Minibinder mutations against a Hymenobacter DUF7668 protein

The site on this DUF7668 domain-containing protein from Hymenobacter posed a mixed chemical problem. Its strands exposed tyrosine, valine and leucine side chains among acidic and basic ones, so a binder had to cover nonpolar surface while leaving nearby charges with either water or a partner. The 94-residue starting minibinder approached it mainly through helices 2 and 3.

Target sequence: MHGFNKKQVSATIQHIVHLLSSGGLEQVLQGGKPSRCATEDLNAVLAEHGQRFTLPAKAPKTYLTHGEGESAELYADIRLCVDGGPSDLVLRCTLFAEHNAGHYAYRVEDLLAP

Starting binder: DEDEDEEVDVSEEELEARRRAVERFRKLLKELRRAVRALPEPNPQAEYLLEILERALMLMEEVHGGKTKAAVYFFPYWAGAAERRAERLLRVLQ

Computed backbone of the complex, before any changes:
Amino acid sequence: MHGFNKKQVSATIQHIVHLLSSGGLEQVLQGGKPSRCATEDLNAVLAEHGQRFTLPAKAPKTYLTHGEGESAELYADIRLCVDGGPSDLVLRCTLFAEHNAGHYAYRVEDLLAP
Amino acid sequence: DEDEDEEVDVSEEELEARRRAVERFRKLLKELRRAVRALPEPNPQAEYLLEILERALMLMEEVHGGKTKAAVYFFPYWAGAAERRAERLLRVLQ
């Protein structure tokens, strides 16, 4: 995890999930760098799988992977919760080593379903 | 909370299925990469979809032989995303 502090990574993930639970996809997209995925495609996935995301009682299940190259990027796959339990959805984000307002900058990349 | 690297029981059948999925996807991604690079003009959407697919394969390869909670939780999502985004990339290439 070069260039990334574990506590701040966790804070970033909690921030993203909080935005999702309080303001939906629009809020989480607005809080990050411009997404390369079409918003209509992300909304279509949400419409098929429900839209009432909740904060997990514990930290969300997350898989972290370093990006390649010189720029410090961290790929975060975040399992989303619906109605207090796990859902069929994983939110994929890239985190960047630049740090603002108590969390890292991020970009939503995709919304995954099995 | 529980460690994502914690060992869990994983059947031989599941491990073999993961290996087959990785091999099938590796071949598919090789063909898709060639097709995207052969486009007469750069296509940002196709390049983005290809990047998503390459990341999915990287993640699948990283955990496919593992008996960890992380592998059990995430492998199906990466495999599903790979299939779904490959289908979308094929439509973009038409």

All structures and binding outcomes here were predicted by computer, and none was measured. Each candidate was made from and compared with the incumbent, the best design at that point. Residues belong to the binder unless marked as the target's.

1. E51Y, in helix 2, was predicted to weaken binding. The glutamate had formed a salt bridge with target R36, which a neutral tyrosine could not replace. That may explain the loss, although the candidate could not be placed reliably on the target.

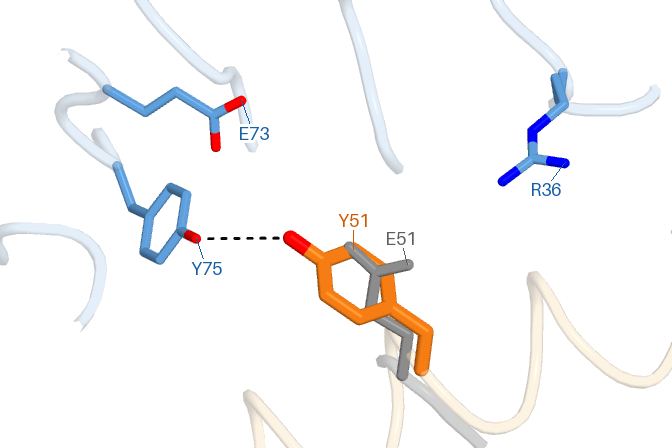
E51Y beside target R36, E73 and Y75, with the old side chain gray, the new one orange and target residues blue. Here and below, any dashes link polar atoms that lie close in one sampled model; the text follows the consensus of the predictions, so the two can differ.

2. Y77V, in helix 3, gave a large predicted gain and was carried forward. Tyrosine had hydrogen-bonded to the target S87 backbone and lain against target D88, L89, V90, A113 and P114. Valine kept target V90, A113 and P114 and added L112. Nearby, Y73 moved from target K61 to S87 and V90, and A81 gained a backbone hydrogen bond with target A113. The smaller side chain probably let the helix settle better against this nonpolar patch.

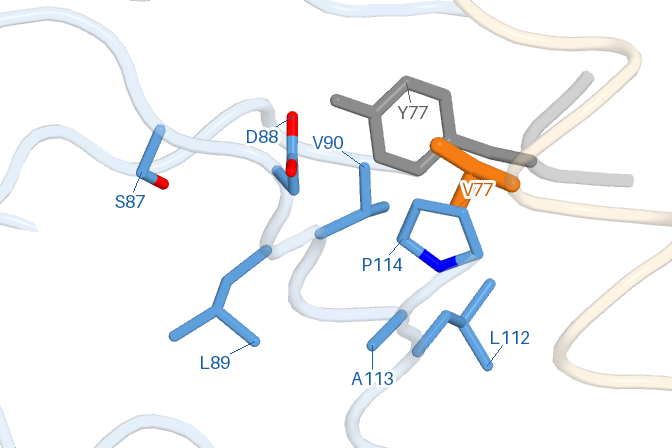
Y77V with target S87, D88, V90, L112, A113 and P114.

3. I52Y, in helix 2, brought a predicted loss. Isoleucine had only grazed target R92 and D110, whereas tyrosine pressed against and hydrogen-bonded to both. However, Y48 lost its contacts with target C37 and E109, suggesting that the ring was accommodated at a neighbour's expense.

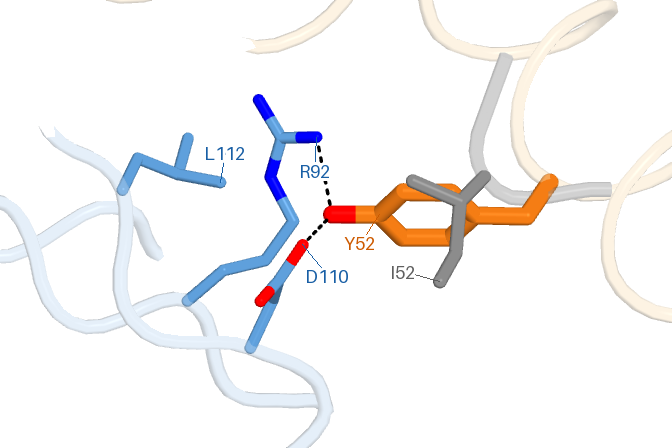
I52Y near target R92, D110 and L112.

4. E62L and W78H together were predicted to weaken binding. In helix 2, leucine gave up the glutamate's hydrogen bond to target Y63. In helix 3, histidine kept the tryptophan's bond to target D77 but leaned on target L112 instead of Y63. A looser hold on that tyrosine was a plausible cause, but neither mutation was tested alone.

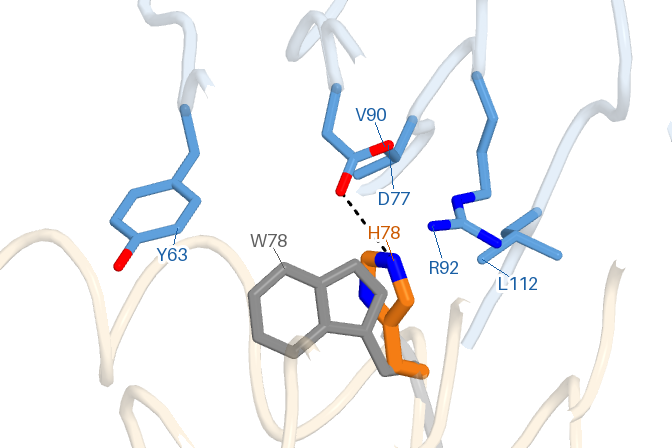
W78H among target Y63, D77, V90 and L112.

5. Y73F, in helix 3, was predicted to strengthen binding and joined the incumbent. Removing the hydroxyl ended a hydrogen bond to the target S87 backbone, while the ring stayed against target R79 and V90 and added D88. The fit of the ring apparently mattered more than that bond.

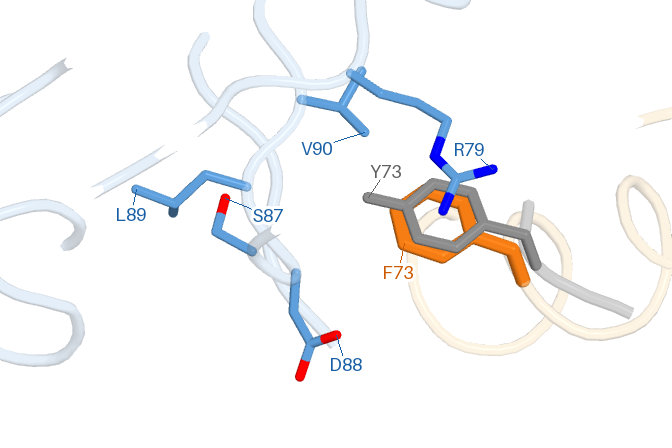
Y73F with target R79, S87, D88 and V90.

6. I52Q with F74Y produced a predicted gain, and both were carried forward. Glutamine turned a marginal contact with target R92 into a hydrogen bond. In helix 3, tyrosine retained the phenylalanine's packing against target Y63, R79 and V90 and added hydrogen bonds to the target backbone at Y63 and D77. Both supplied polar partners with little extra bulk, though their contributions could not be separated.

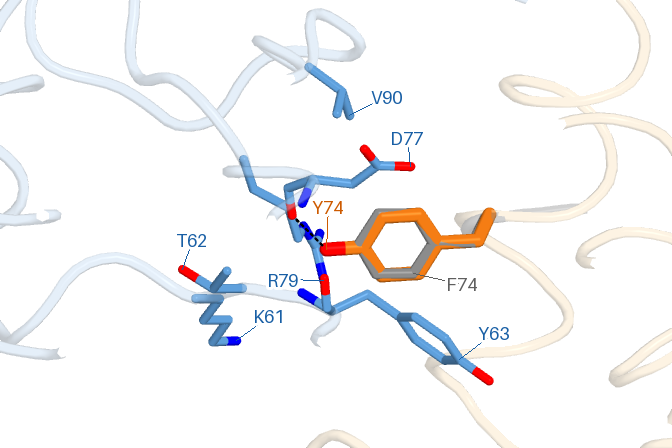
F74Y among target Y63, D77, R79 and V90.

7. Y74W left predicted binding about the same, so tyrosine stayed. Tryptophan lacked the hydrogen bonds to the target backbone but rested against target Y63, D77 and V90. Its broader ring may have made up for the missing bonds.

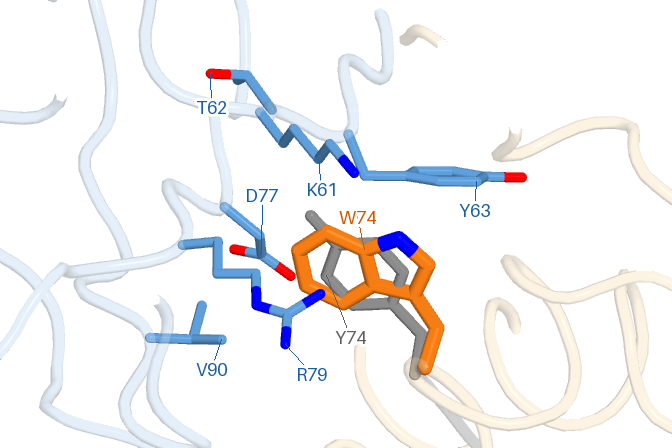
Y74W alongside target Y63, D77, R79 and V90.

8. Y74D caused a large predicted loss. Aspartate made no lasting contact with the target, the binder shifted, and both E4 and F73 lost target R79. A short acid probably could not fill the ring's space and may have been repelled by target D77.

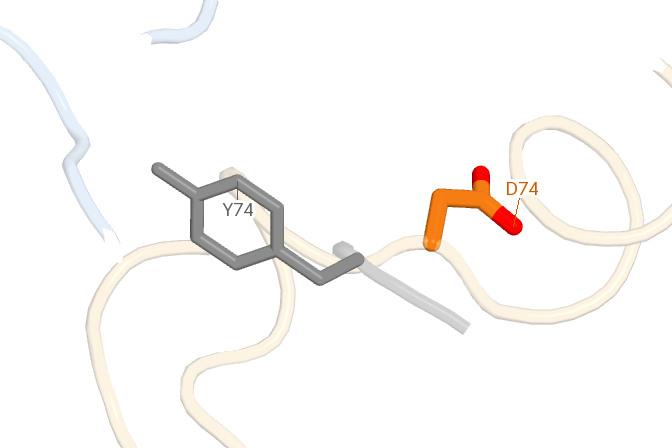
Y74D with the old binder overlaid on the new pose and no target residue near enough to draw.

9. A81T, in helix 3, made little predicted difference and was not kept. Threonine touched target L112 as alanine had, and added a hydrogen bond to the target A113 backbone. There appeared to be room for a small polar group, but no clear benefit.

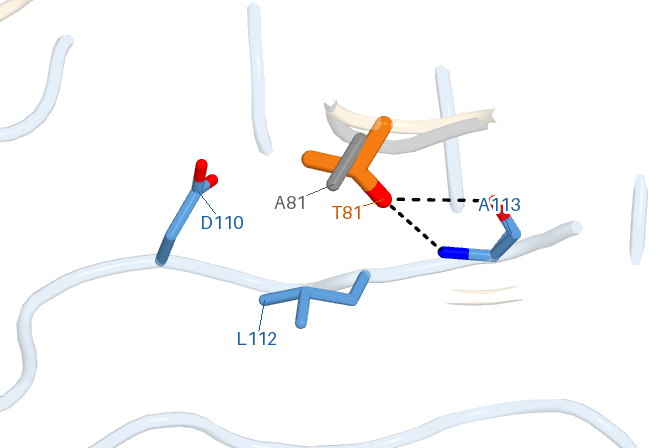
A81T near target D110, L112 and A113.

10. P76F and A81M, both in helix 3, were predicted to weaken binding sharply. Phenylalanine met target P114, which proline had scarcely reached, and methionine remained on target L112. Elsewhere, Y74 lost target R79 and R88 lost its salt bridge to target E40. Added bulk at either position may have disturbed the seating of the helix.

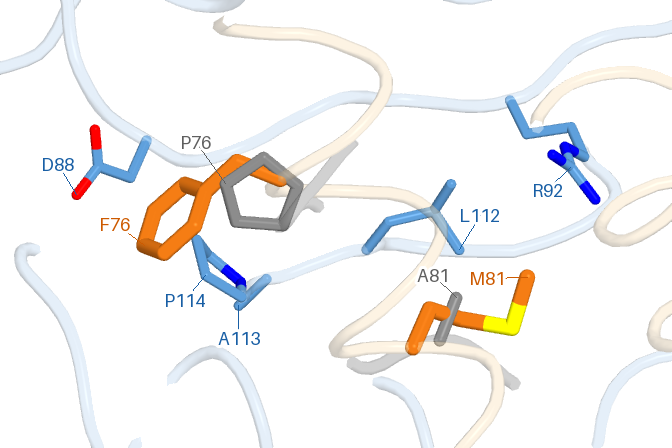
A81M and P76F with target L112, A113 and P114.

11. R55S with E62D, both in helix 2, led to a large predicted loss. Arginine had lain against target Y75, and glutamate had hydrogen-bonded to target Y63. Both replacements were shorter and may have fallen out of reach, but no dependable model of the complex emerged to show this.

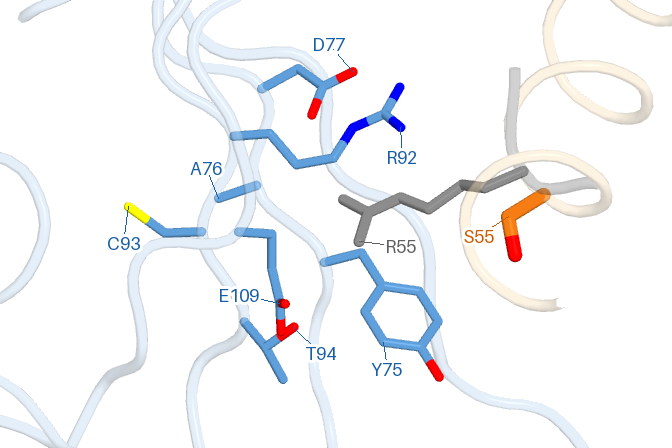
R55S overlaid on the earlier design's pose, near target Y75, R92, T94 and E109.

12. E62D alone also gave a large predicted loss, so R55S was not needed for such a drop. The binder's placement was again uncertain. Aspartate retained the charge on a shorter side chain, perhaps holding it where it could no longer pair with target Y63.

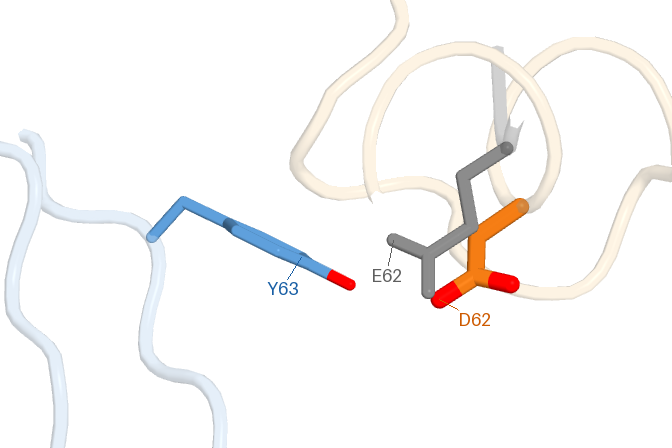
E62D beside target Y63.

13. L59F and F73D were predicted to weaken binding greatly. In helix 2, the new phenylalanine contacted target T65, whereas leucine had contacted Y63. Aspartate surrendered the F73 ring's packing against target R79, D88 and V90, making only a backbone hydrogen bond to R79. Either change in packing could have contributed.

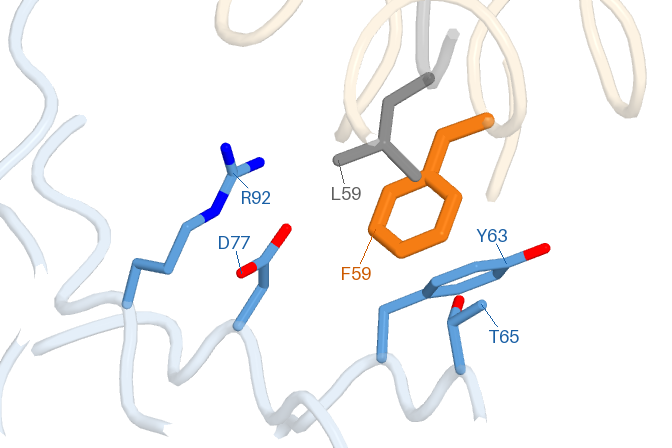
L59F with target Y63, T65, D77 and R92.

14. V77W produced a large predicted loss. Valine had nestled among target V90, L112, A113 and P114, and the tryptophan candidate found no trustworthy position. Taken with the earlier tyrosine, this suggested that the patch had too little room for a large ring.

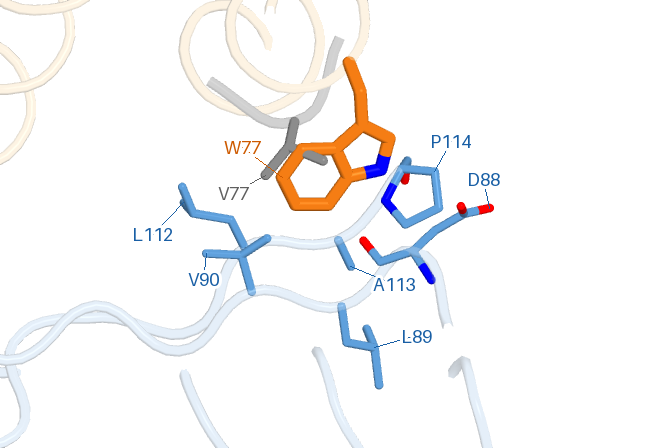
V77W among target V90, L112, A113 and P114.

15. R85K, in helix 3, was predicted to weaken binding substantially. Lysine preserved the salt bridge to target D110, yet Q52 lost its bond to target R92, L59 left target Y63, and Y74 lost its bond to that residue's backbone. Arginine's broad charged group may have helped orient the binder, but the local contact did not explain the size of the loss.

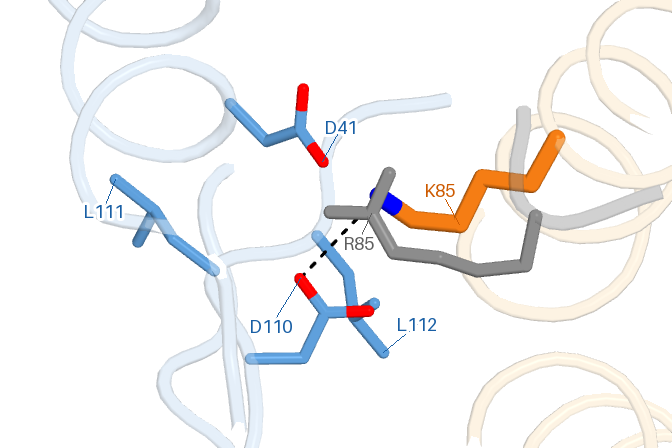
R85K near target D41, D110, L111 and L112.

16. E62N was predicted to be roughly neutral, and the incumbent stood. Asparagine lost the hydrogen bond to target Y63 and found no stable replacement, while A81 gained a backbone bond with target A113. The missing Y63 bond alone was therefore unlikely to explain the aspartate result.

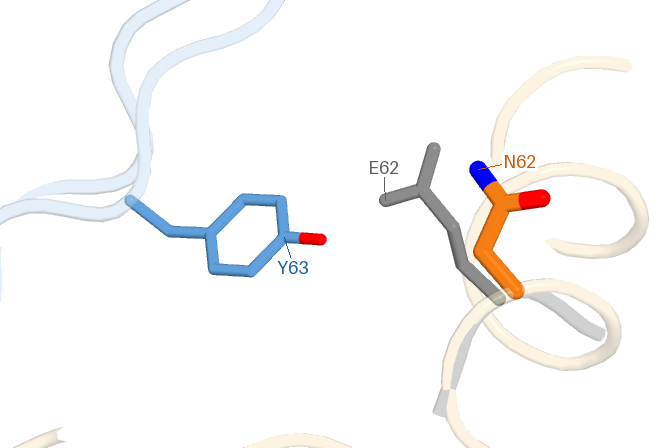
E62N next to target Y63.

17. F73D by itself brought a large predicted loss. Aspartate traded the ring's packing for a salt bridge to target K61, while E4 lost its bridge to target R79 and Y74 lost its bonds to the target backbone. The new charge pair apparently could not substitute for covering target R79 and V90.

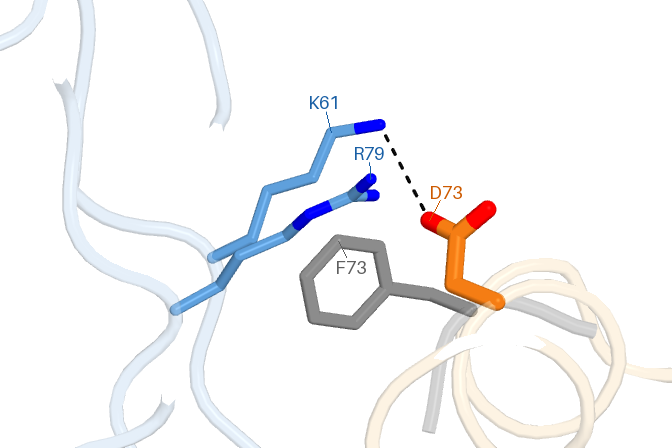
F73D near target K61 and R79, with the old binder overlaid on the new pose.

18. E62M left predicted binding essentially unchanged and was not kept. Methionine merely brushed target Y63 in place of the hydrogen bond, and Y48 gained a bond to target E109. As with asparagine, the position seemed able to do without a charge.

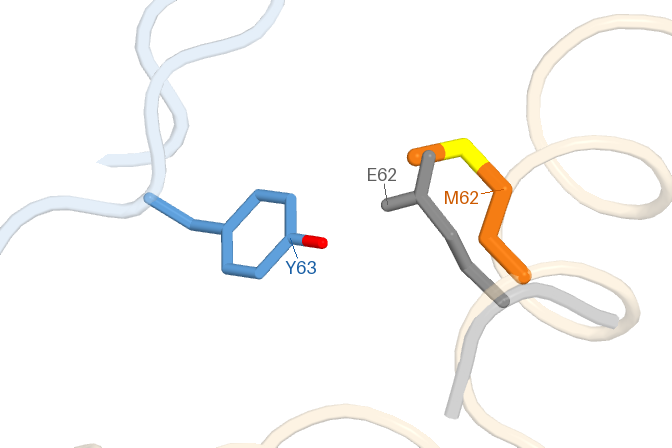
E62M with target Y63.

19. Y74R resulted in a large predicted loss. Tyrosine had offered both ring packing and hydrogen bonds, whereas the arginine candidate could not be positioned with any certainty. Removing the ring and introducing a positive charge near target R79 were both plausible causes.

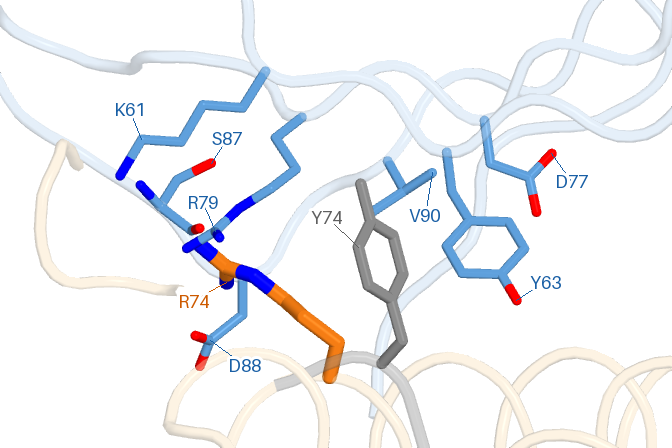
Y74R overlaid on the earlier design's pose, among target K61, Y63, D77, R79 and V90.

The best design overall was candidate 6, which carried I52Q, Y73F, F74Y and Y77V and was predicted to bind far more strongly than the start, with a confidently modelled interface.

Final binder: DEDEDEEVDVSEEELEARRRAVERFRKLLKELRRAVRALPEPNPQAEYLLEQLERALMLMEEVHGGKTKAAVFYFPVWAGAAERRAERLLRVLQ

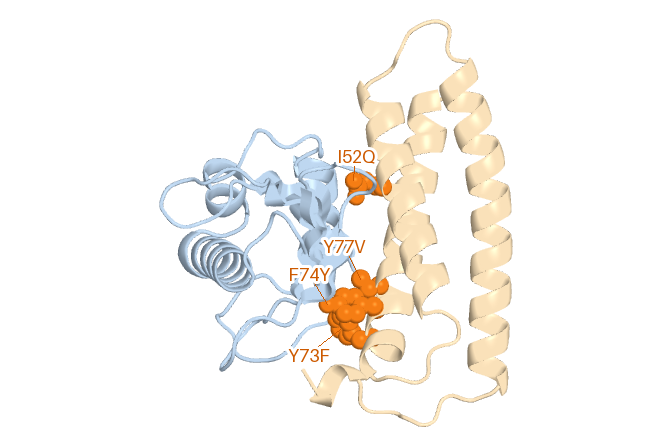
The final complex, with the target pale blue, the binder pale orange and side chains that differ from the start as orange spheres.

The predictions favored a nonpolar centre on helix 3: a compact valine at 77 against target V90 and L112 through P114, phenylalanine at 73, and an aromatic at 74, where tyrosine and tryptophan did about equally well. Alanine or threonine suited position 81. Glutamine at 52, favored in combination with Y74, reached target R92.

Around this centre, they favored keeping E51 opposite target R36 and arginine at 85 opposite target D110. L59 and W78 covered target Y63, and R55 lay against target Y75, though none was varied alone. Position 62 accepted glutamate, asparagine or methionine. The predictions disfavored large rings at 77, tyrosine at 51 or 52, aspartate at 62, 73 or 74, arginine at 74, lysine at 85, and added bulk at 76 and 81 together. A new hydrogen bond or salt bridge did not by itself bring a predicted gain, and the fit of a side chain with the rest of the interface appeared to count for more.